# Fitting a nanobody to the strand and helices of RelE

How does one protein grip a surface where oily side chains lie right beside charged ones? That was the problem posed by this site on the mRNA interferase RelE, where a strand runs alongside helices bearing hydrophobic, acidic and basic groups. Covering such a surface displaces water, and any polar group that gets buried needs a new partner.

The target sequence: MKYSIEFSRRAARQIDELEATLRIRVIKKIEALSDNPRPLGVQKLVGSENDYRIRIGDYRVVYEIRDSVLVVIVIKVTHRRQVYG

The starting nanobody: DVQLVESGGGLVQPGGSLRLSCAASGFTFSNYLMGWFRQAPGKEREFIGAINPNGSITYYAVSEKGRFTISRDNSKNTLYLQMNSLRPEDTAVYYCAAARLGPGFFSPHGYDYWGQGTLVTVSS

Structure prediction before any mutation:
């Protein structure tokens, strides 16, 4: 069973801003969500209907699963400790 | 030498459908991520979606909401875009592009090769 993967404009921009080696790692992890949208170690976000977070190094990927239409929507990709400012 | 040639564009009424094709040559098609973009007059080139090298994973801009379907046939070195429920705001030049999956593939800067584009006009 395969989920299609969609990206918010925010998530797409954040991925494009990553260093190339890290971007490849992040994309590979996101691609794996197509086969298994709830991998080992995933965290369901409190207060959300179906939002999840996975960790890739120092980065976190937040996404929504829409099981009825087999879609994963990547919402944002952020560094856990690198806050501007 | 690399060549990407789009075809299938034309005039279509609102609510109609079109299937765009992108014929590739000059590189190993099955090793590349392929993407579709479009550019309306006076706007920046907009990401529609992409498909990974073996065709197992498709990526879409959220704004397309299931109206468009990307597929590829690696035996024919051809990329496809099926567009349904077309609207006047879909009027644009549609481009295919190829990337080695290095830099980001959501922006035009992430793509190594581009086609010349095919015009789609949606008008009553």

I number residues sequentially along each chain, not by an antibody convention. Every structure, and the effect of every edit, was inferred by computation rather than measured.

In the starting model, the binder's Thr58 and Tyr60 made backbone hydrogen bonds to the target strand carrying Ile5 and Phe7, while the CDR3 loop lay against the helices. A script chose the edits, applying each step to the best design so far, which I'll call the current lead.

## CDR3 against the helices

Step 1 was Pro103→Thr, at a binder proline that only grazed the target's Arg23. The call on predicted binding: better, so this became the current lead. Threonine was just as marginal a neighbour to Arg23, so the contacts did not explain the gain. Perhaps removing proline's ring let the loop settle differently.

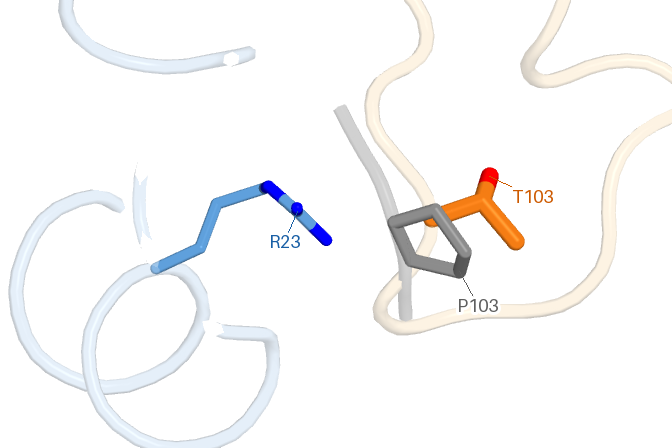
Pro103→Thr beside the target's Arg23, with the old side chain gray, the new one orange and target residues blue. The close-ups each come from a single predicted structure, whose polar contacts are dashed; the discussion ignores those that don't recur across predictions.

Step 2, Thr103→Gln, replaced that threonine at the fringe of the target's Arg23. I'd call it neutral for predicted binding, and threonine stayed. Glutamine hardly reached Arg23 either, and a new contact between the binder's Tyr60 and the target's Ser4 brought no evident benefit.

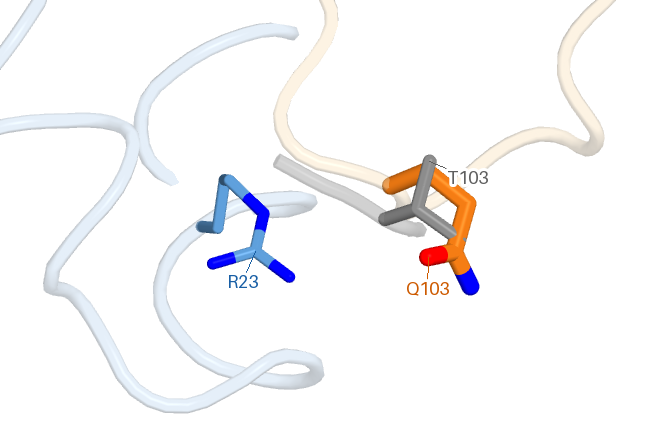
Thr103→Gln beside the target's Arg23.

Step 3 was Phe105→Pro/Phe106→Tyr. The binder's Phe105 had rested on the target's Ile27, and Phe106 on its Phe7, Ala12, Ile15 and Asp16. Applied to the current lead, the pair was predicted to disfavor binding and was dropped. The complex could not be placed reliably, leaving no new contacts to read. Either a distorted loop or a buried hydroxyl might have been responsible.

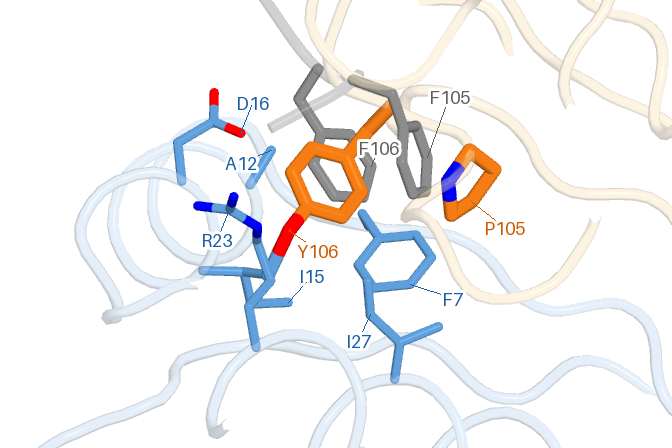
Phe105→Pro/Phe106→Tyr with the target's Phe7, Ala12, Ile15, Asp16, Arg23 and Ile27.

Step 4 was Gly104→Arg/Phe106→Leu. The glycine had skirted the target's Asp16 and Arg23, while the phenylalanine covered its Phe7, Ala12, Ile15 and Asp16. Predicted binding improved greatly, and both edits were carried forward.

Arg104 formed a salt bridge with Asp16 and lay against Arg23, despite their like charges. Leu106 kept the hydrophobic contacts without touching Asp16, and the binder's Thr103 gained a hydrogen bond to Arg23. Plausibly the acid now had a more suitable partner, though this step could not divide the credit between the edits.

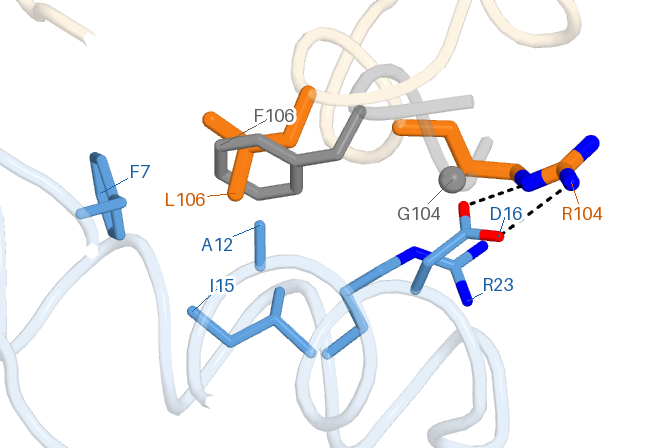
Gly104→Arg/Phe106→Leu with the target's Phe7, Ala12, Ile15, Asp16 and Arg23.

Step 5, Arg104→Asp, reversed the charge that paired with the target's Asp16 and sat against its Arg23. The call on computed binding: far worse, so arginine stayed. Aspartate made a salt bridge with Arg23 and touched the target's Ile27, but it brought negative charge close to Asp16, and the binder's Thr103 lost its hold on Arg23. I inferred that complementing Asp16 mattered more here than complementing Arg23.

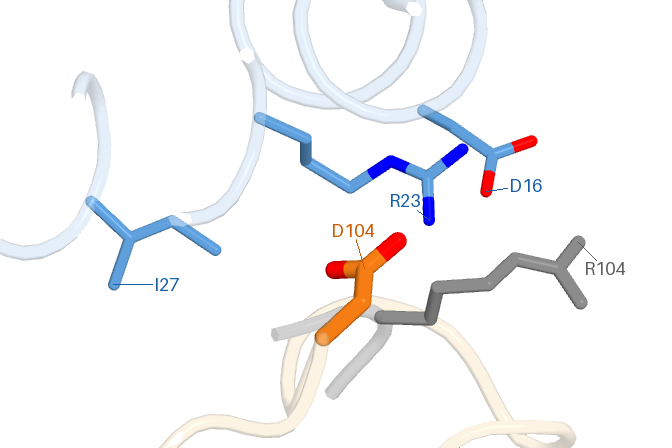
Arg104→Asp with the target's Asp16, Arg23 and Ile27.

Step 6 was Phe105→Pro alone, at a ring that now spanned the target's Phe7 and Ile27. I'd call it a heavy loser for predicted binding, and it was discarded. Proline kept only Ile27, and the binder's Tyr59 lost contact with the target's Ile5. Proline was probably too small to cover the patch, and may also have bent the loop.

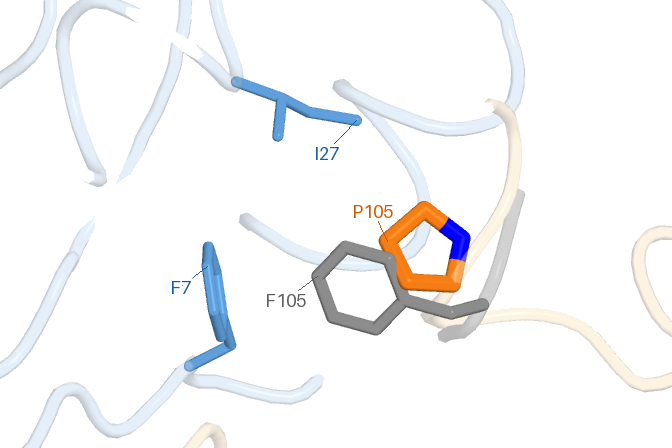
Phe105→Pro with the target's Phe7 and Ile27.

Step 7 was Arg104→Gly/Ser107→Asp. The arginine had bridged to the target's Asp16, which the serine merely brushed. Applied to the current lead, the pair strongly disfavored modelled binding and was not kept. Glycine made no salt bridge, Asp107 scarcely reached Asp16, and the binder's Thr103 lost contacts with the target's Arg23 and Ile24. The missing bridge was a likely cause, though the added acid may have contributed.

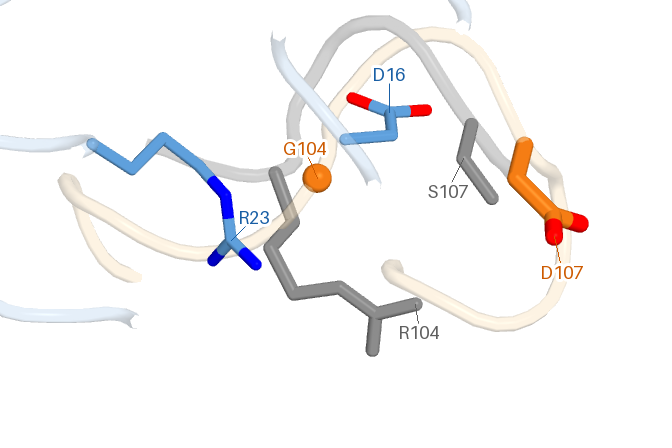
Arg104→Gly/Ser107→Asp with the target's Asp16 and Arg23.

## CDR2 near the target's amino terminus

Step 8 was Ser56→Asp/Ile57→Val. The serine had just reached the target's Lys2, and the isoleucine leaned on its Glu31 and Ser34. Predicted binding improved, and both edits entered the current lead. Asp56 formed a salt bridge with Lys2, while Val57 kept isoleucine's partners. The new charge pair was the more obvious explanation, although it was not tested alone. The gain came even as the binder's Thr103 lost its hydrogen bond to the target's Arg23.

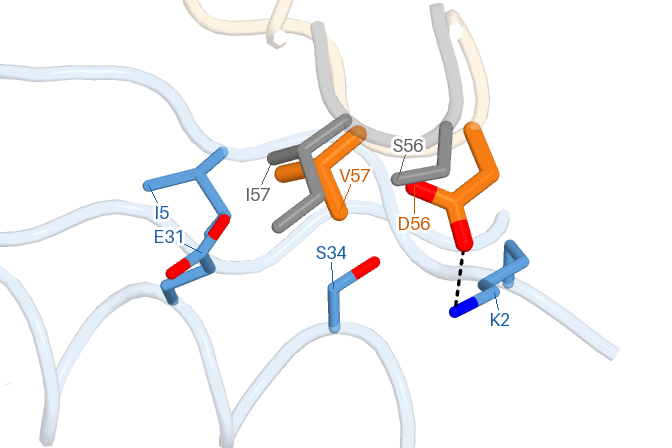
Ser56→Asp/Ile57→Val with the target's Lys2, Ile5, Glu31 and Ser34.

## Around the target's Phe7 and its polar rim

Step 9, Phe105→Met, put a flexible chain in place of the ring lying on the target's Phe7 and Ile27. The call on predicted binding: far worse, and the ring stayed. Methionine touched only Ile27, and the binder's Arg104 lost its salt bridge with the target's Asp16. The ring may have helped position the loop as well as supplying hydrophobic surface.

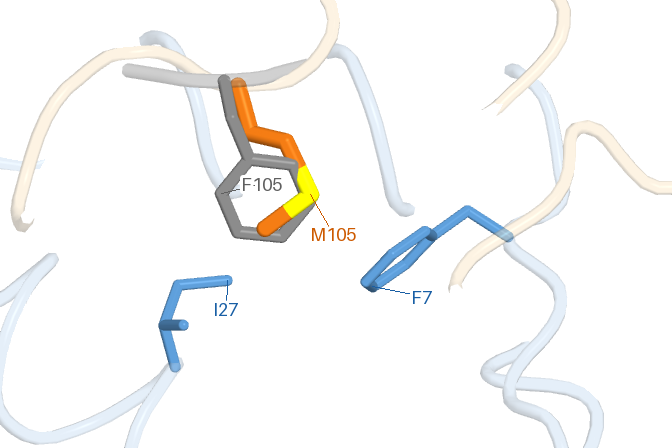
Phe105→Met with the target's Phe7 and Ile27.

Step 10, Leu106→Val, shortened the side chain nestled against the target's Phe7, Ala12 and Ile15. I'd call it a loser for expected binding, so leucine remained. Valine held Phe7 and Ala12 but no longer met Ile15. With one carbon fewer, it presumably lacked the reach to fill the space.

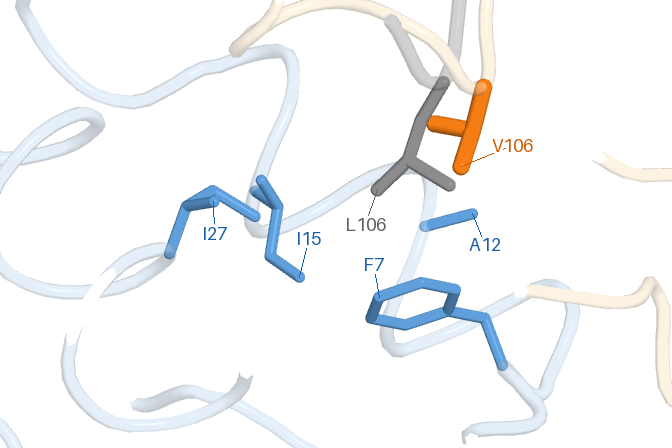
Leu106→Val with the target's Phe7, Ala12, Ile15 and Ile27.

Step 11 was Val57→Ile/Ser107→Glu. The valine had sat against the target's Glu31 and Ser34, and the serine at the edge of its Asp16. Applied to the current lead, the pair disfavored predicted binding and was set aside. Isoleucine kept the same partners. Glu107 gained a salt bridge with the target's Arg9 but also pressed against Asp16. That repulsion may have outweighed both the bridge and new hydrogen bonds nearby, though isoleucine could have shared the blame.

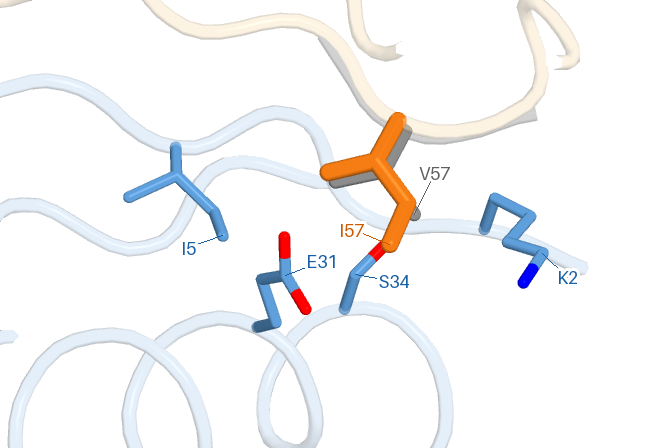
Val57→Ile with the target's Lys2, Ile5, Glu31 and Ser34.

Step 12, Tyr59→Thr, changed a CDR2 residue lying across the target's Ile5 and Phe7. Modelled binding deteriorated sharply, and tyrosine was retained. Threonine touched only Phe7, and the binder's Val57 came away from the target's Glu31. The large ring seemed to provide coverage of the strand that a short side chain could not.

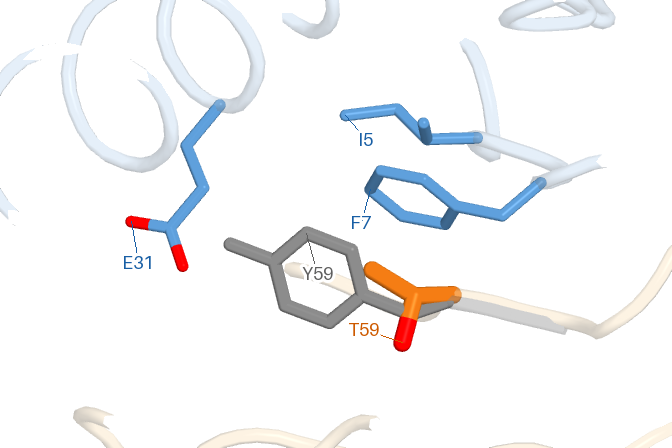
Tyr59→Thr with the target's Ile5, Phe7 and Glu31.

Step 13 was Asp56→Asn/Leu106→Asp. The original aspartate had paired with the target's Lys2, and the leucine had covered its Phe7, Ala12 and Ile15. The call on computed binding: far worse, with neither edit kept. No trustworthy arrangement of the complex emerged. Burying a charge among hydrophobic groups is generally costly, but neutralizing Lys2's partner could also have hurt.

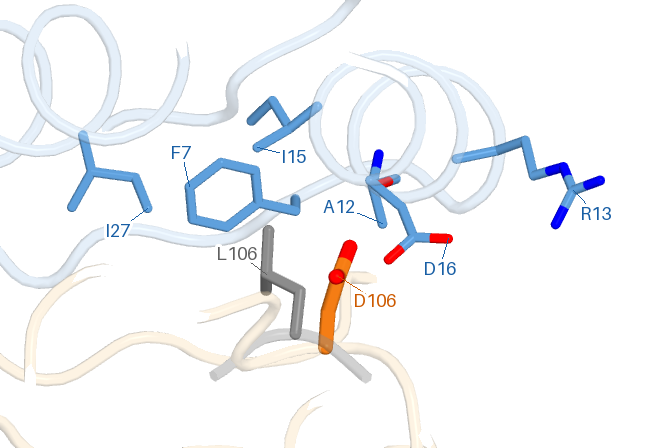
Leu106→Asp with the target's Phe7, Ala12, Arg13, Ile15, Asp16 and Ile27.

Step 14 was Tyr59→Arg/Leu106→Ile. Both old residues had touched the target's Phe7, with tyrosine also on its Ile5 and leucine on its Ala12 and Ile15. I'd call the pair a loser for predicted binding by a wide margin, and it was dropped. The binder's placement was too uncertain to describe contacts. Arginine's charge may have suited the strand poorly, or isoleucine's branching may have spoiled the fit.

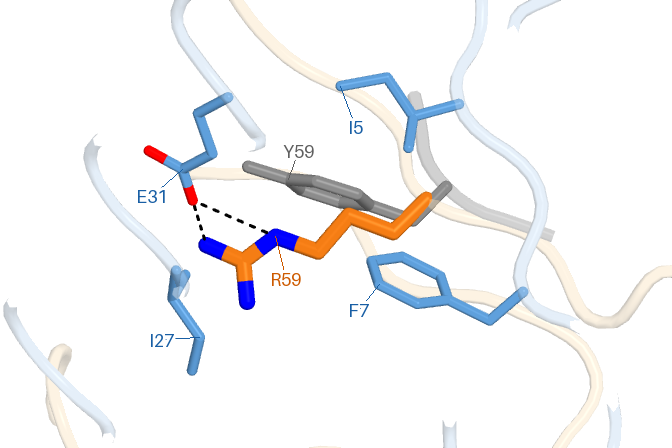
Tyr59→Arg with the target's Ile5, Phe7, Ile27 and Glu31.

Step 15, Phe105→Val, exchanged the ring on the target's Phe7 and Ile27 for a small branched group. Applied to the current lead, it strongly disfavored predicted binding and was rejected. Valine made no consistent contact with the target, suggesting that hydrophobic character was of little use here without sufficient reach.

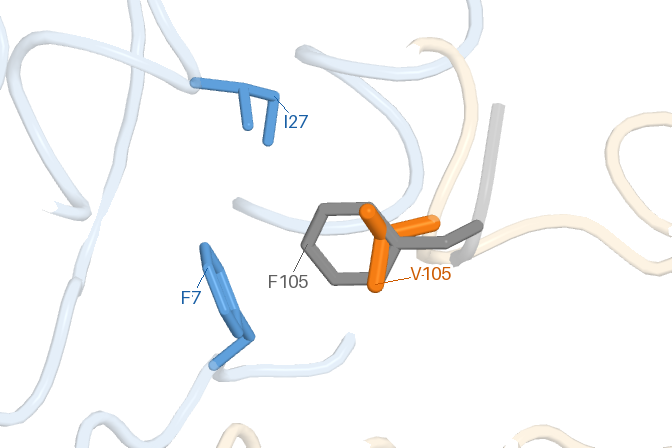
Phe105→Val with the target's Phe7 and Ile27.

Step 16 was Tyr59→Arg/Leu106→Lys, replacing the tyrosine on the target's Ile5 and Phe7 and the leucine on its Phe7, Ala12 and Ile15. Expected binding deteriorated severely, so the current lead stood. There was no dependable structure to inspect. I suspected the cost of bringing charges onto a nonpolar surface, but could not separate the two edits.

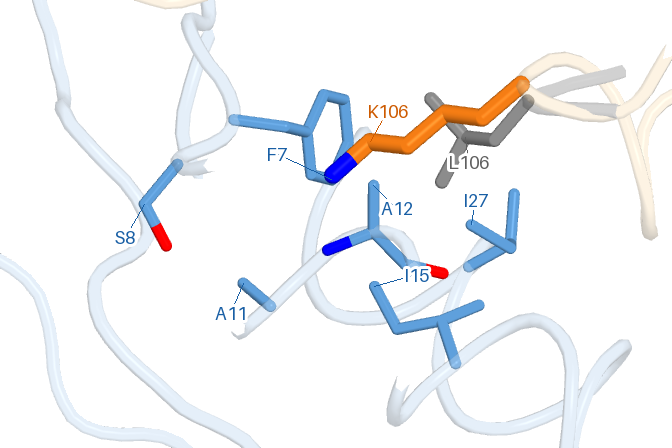
Leu106→Lys, laid onto the earlier design's pose, with the target's Phe7, Ser8, Ala11, Ala12, Ile15 and Ile27.

Step 17, Phe105→Leu, placed a bulky aliphatic group where the ring met the target's Phe7 and Ile27. The call on predicted binding: far worse, and phenylalanine stayed. Leucine kept Phe7 but lost Ile27, and the salt bridge from the binder's Arg104 to the target's Asp16 disappeared. None of the single replacements here reached both hydrophobic partners, which probably explained their shared fate.

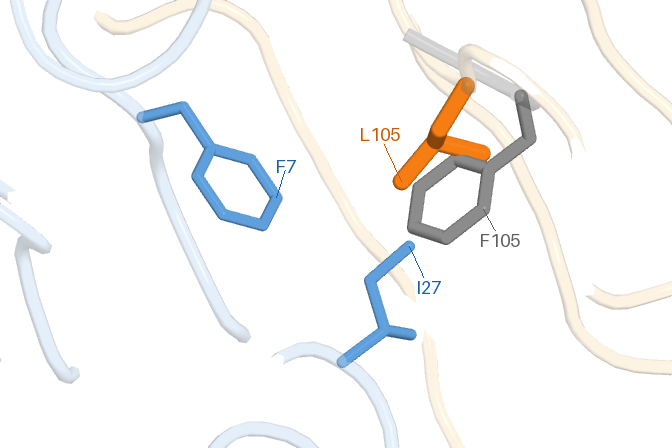
Phe105→Leu with the target's Phe7 and Ile27.

Step 18 was Val57→Ile/Arg104→Gly. The valine had touched the target's Glu31 and Ser34, and the arginine its Asp16 and Arg23. I'd call the pair a loser for modelled binding, and it was not adopted. Isoleucine kept valine's partners, while glycine only skimmed Arg23. The binder's Ser107 gained a hydrogen bond to Asp16, apparently too little to replace the salt bridge, although neither edit was isolated.

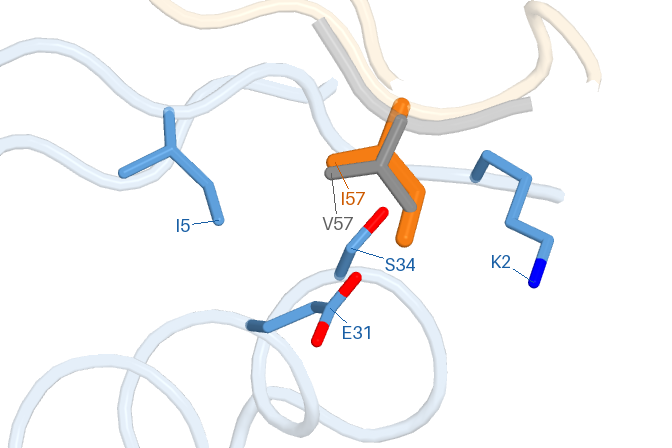
Val57→Ile with the target's Lys2, Ile5, Glu31 and Ser34.

## The interface as a whole

The best design was the one from step 8, carrying Ser56→Asp/Ile57→Val/Pro103→Thr/Gly104→Arg/Phe106→Leu. Its predicted binding was far better than that of the starting nanobody, and its interface was modelled with confidence.

Its sequence: DVQLVESGGGLVQPGGSLRLSCAASGFTFSNYLMGWFRQAPGKEREFIGAINPNGDVTYYAVSEKGRFTISRDNSKNTLYLQMNSLRPEDTAVYYCAAARLGTRFLSPHGYDYWGQGTLVTVSS

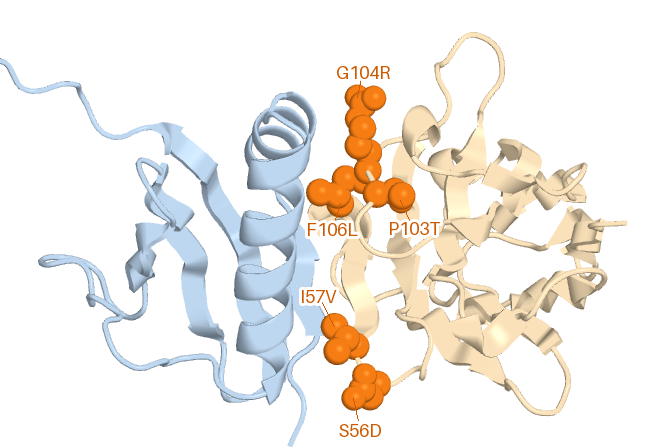
The whole final complex, with the target pale blue, the binder pale orange and side chains that differ from the start as orange spheres.

So what did RelE want from a binder? The predictions favored a hydrophobic cluster around the target's Phe7, beside backbone pairing from binder positions 58, 60 and 62, which were never edited. That cluster called for tyrosine at 59 to cover the target's Ile5, phenylalanine at 105 to reach across to its Ile27, and leucine at 106 to meet its Ala12 and Ile15.

At the rim, they favored complementary charges: arginine at binder position 104 for the target's Asp16 and, less certainly, aspartate at 56 for its Lys2, accompanied by valine at 57. Threonine and glutamine served about equally at 103, where proline did less well.

The predictions argued against shrinking the side chain at binder position 59, losing the aromatic ring at 105, or going smaller than leucine at 106. They also disfavored acids close to the target's Asp16 and, on the evidence of paired edits, charges inside the hydrophobic cluster.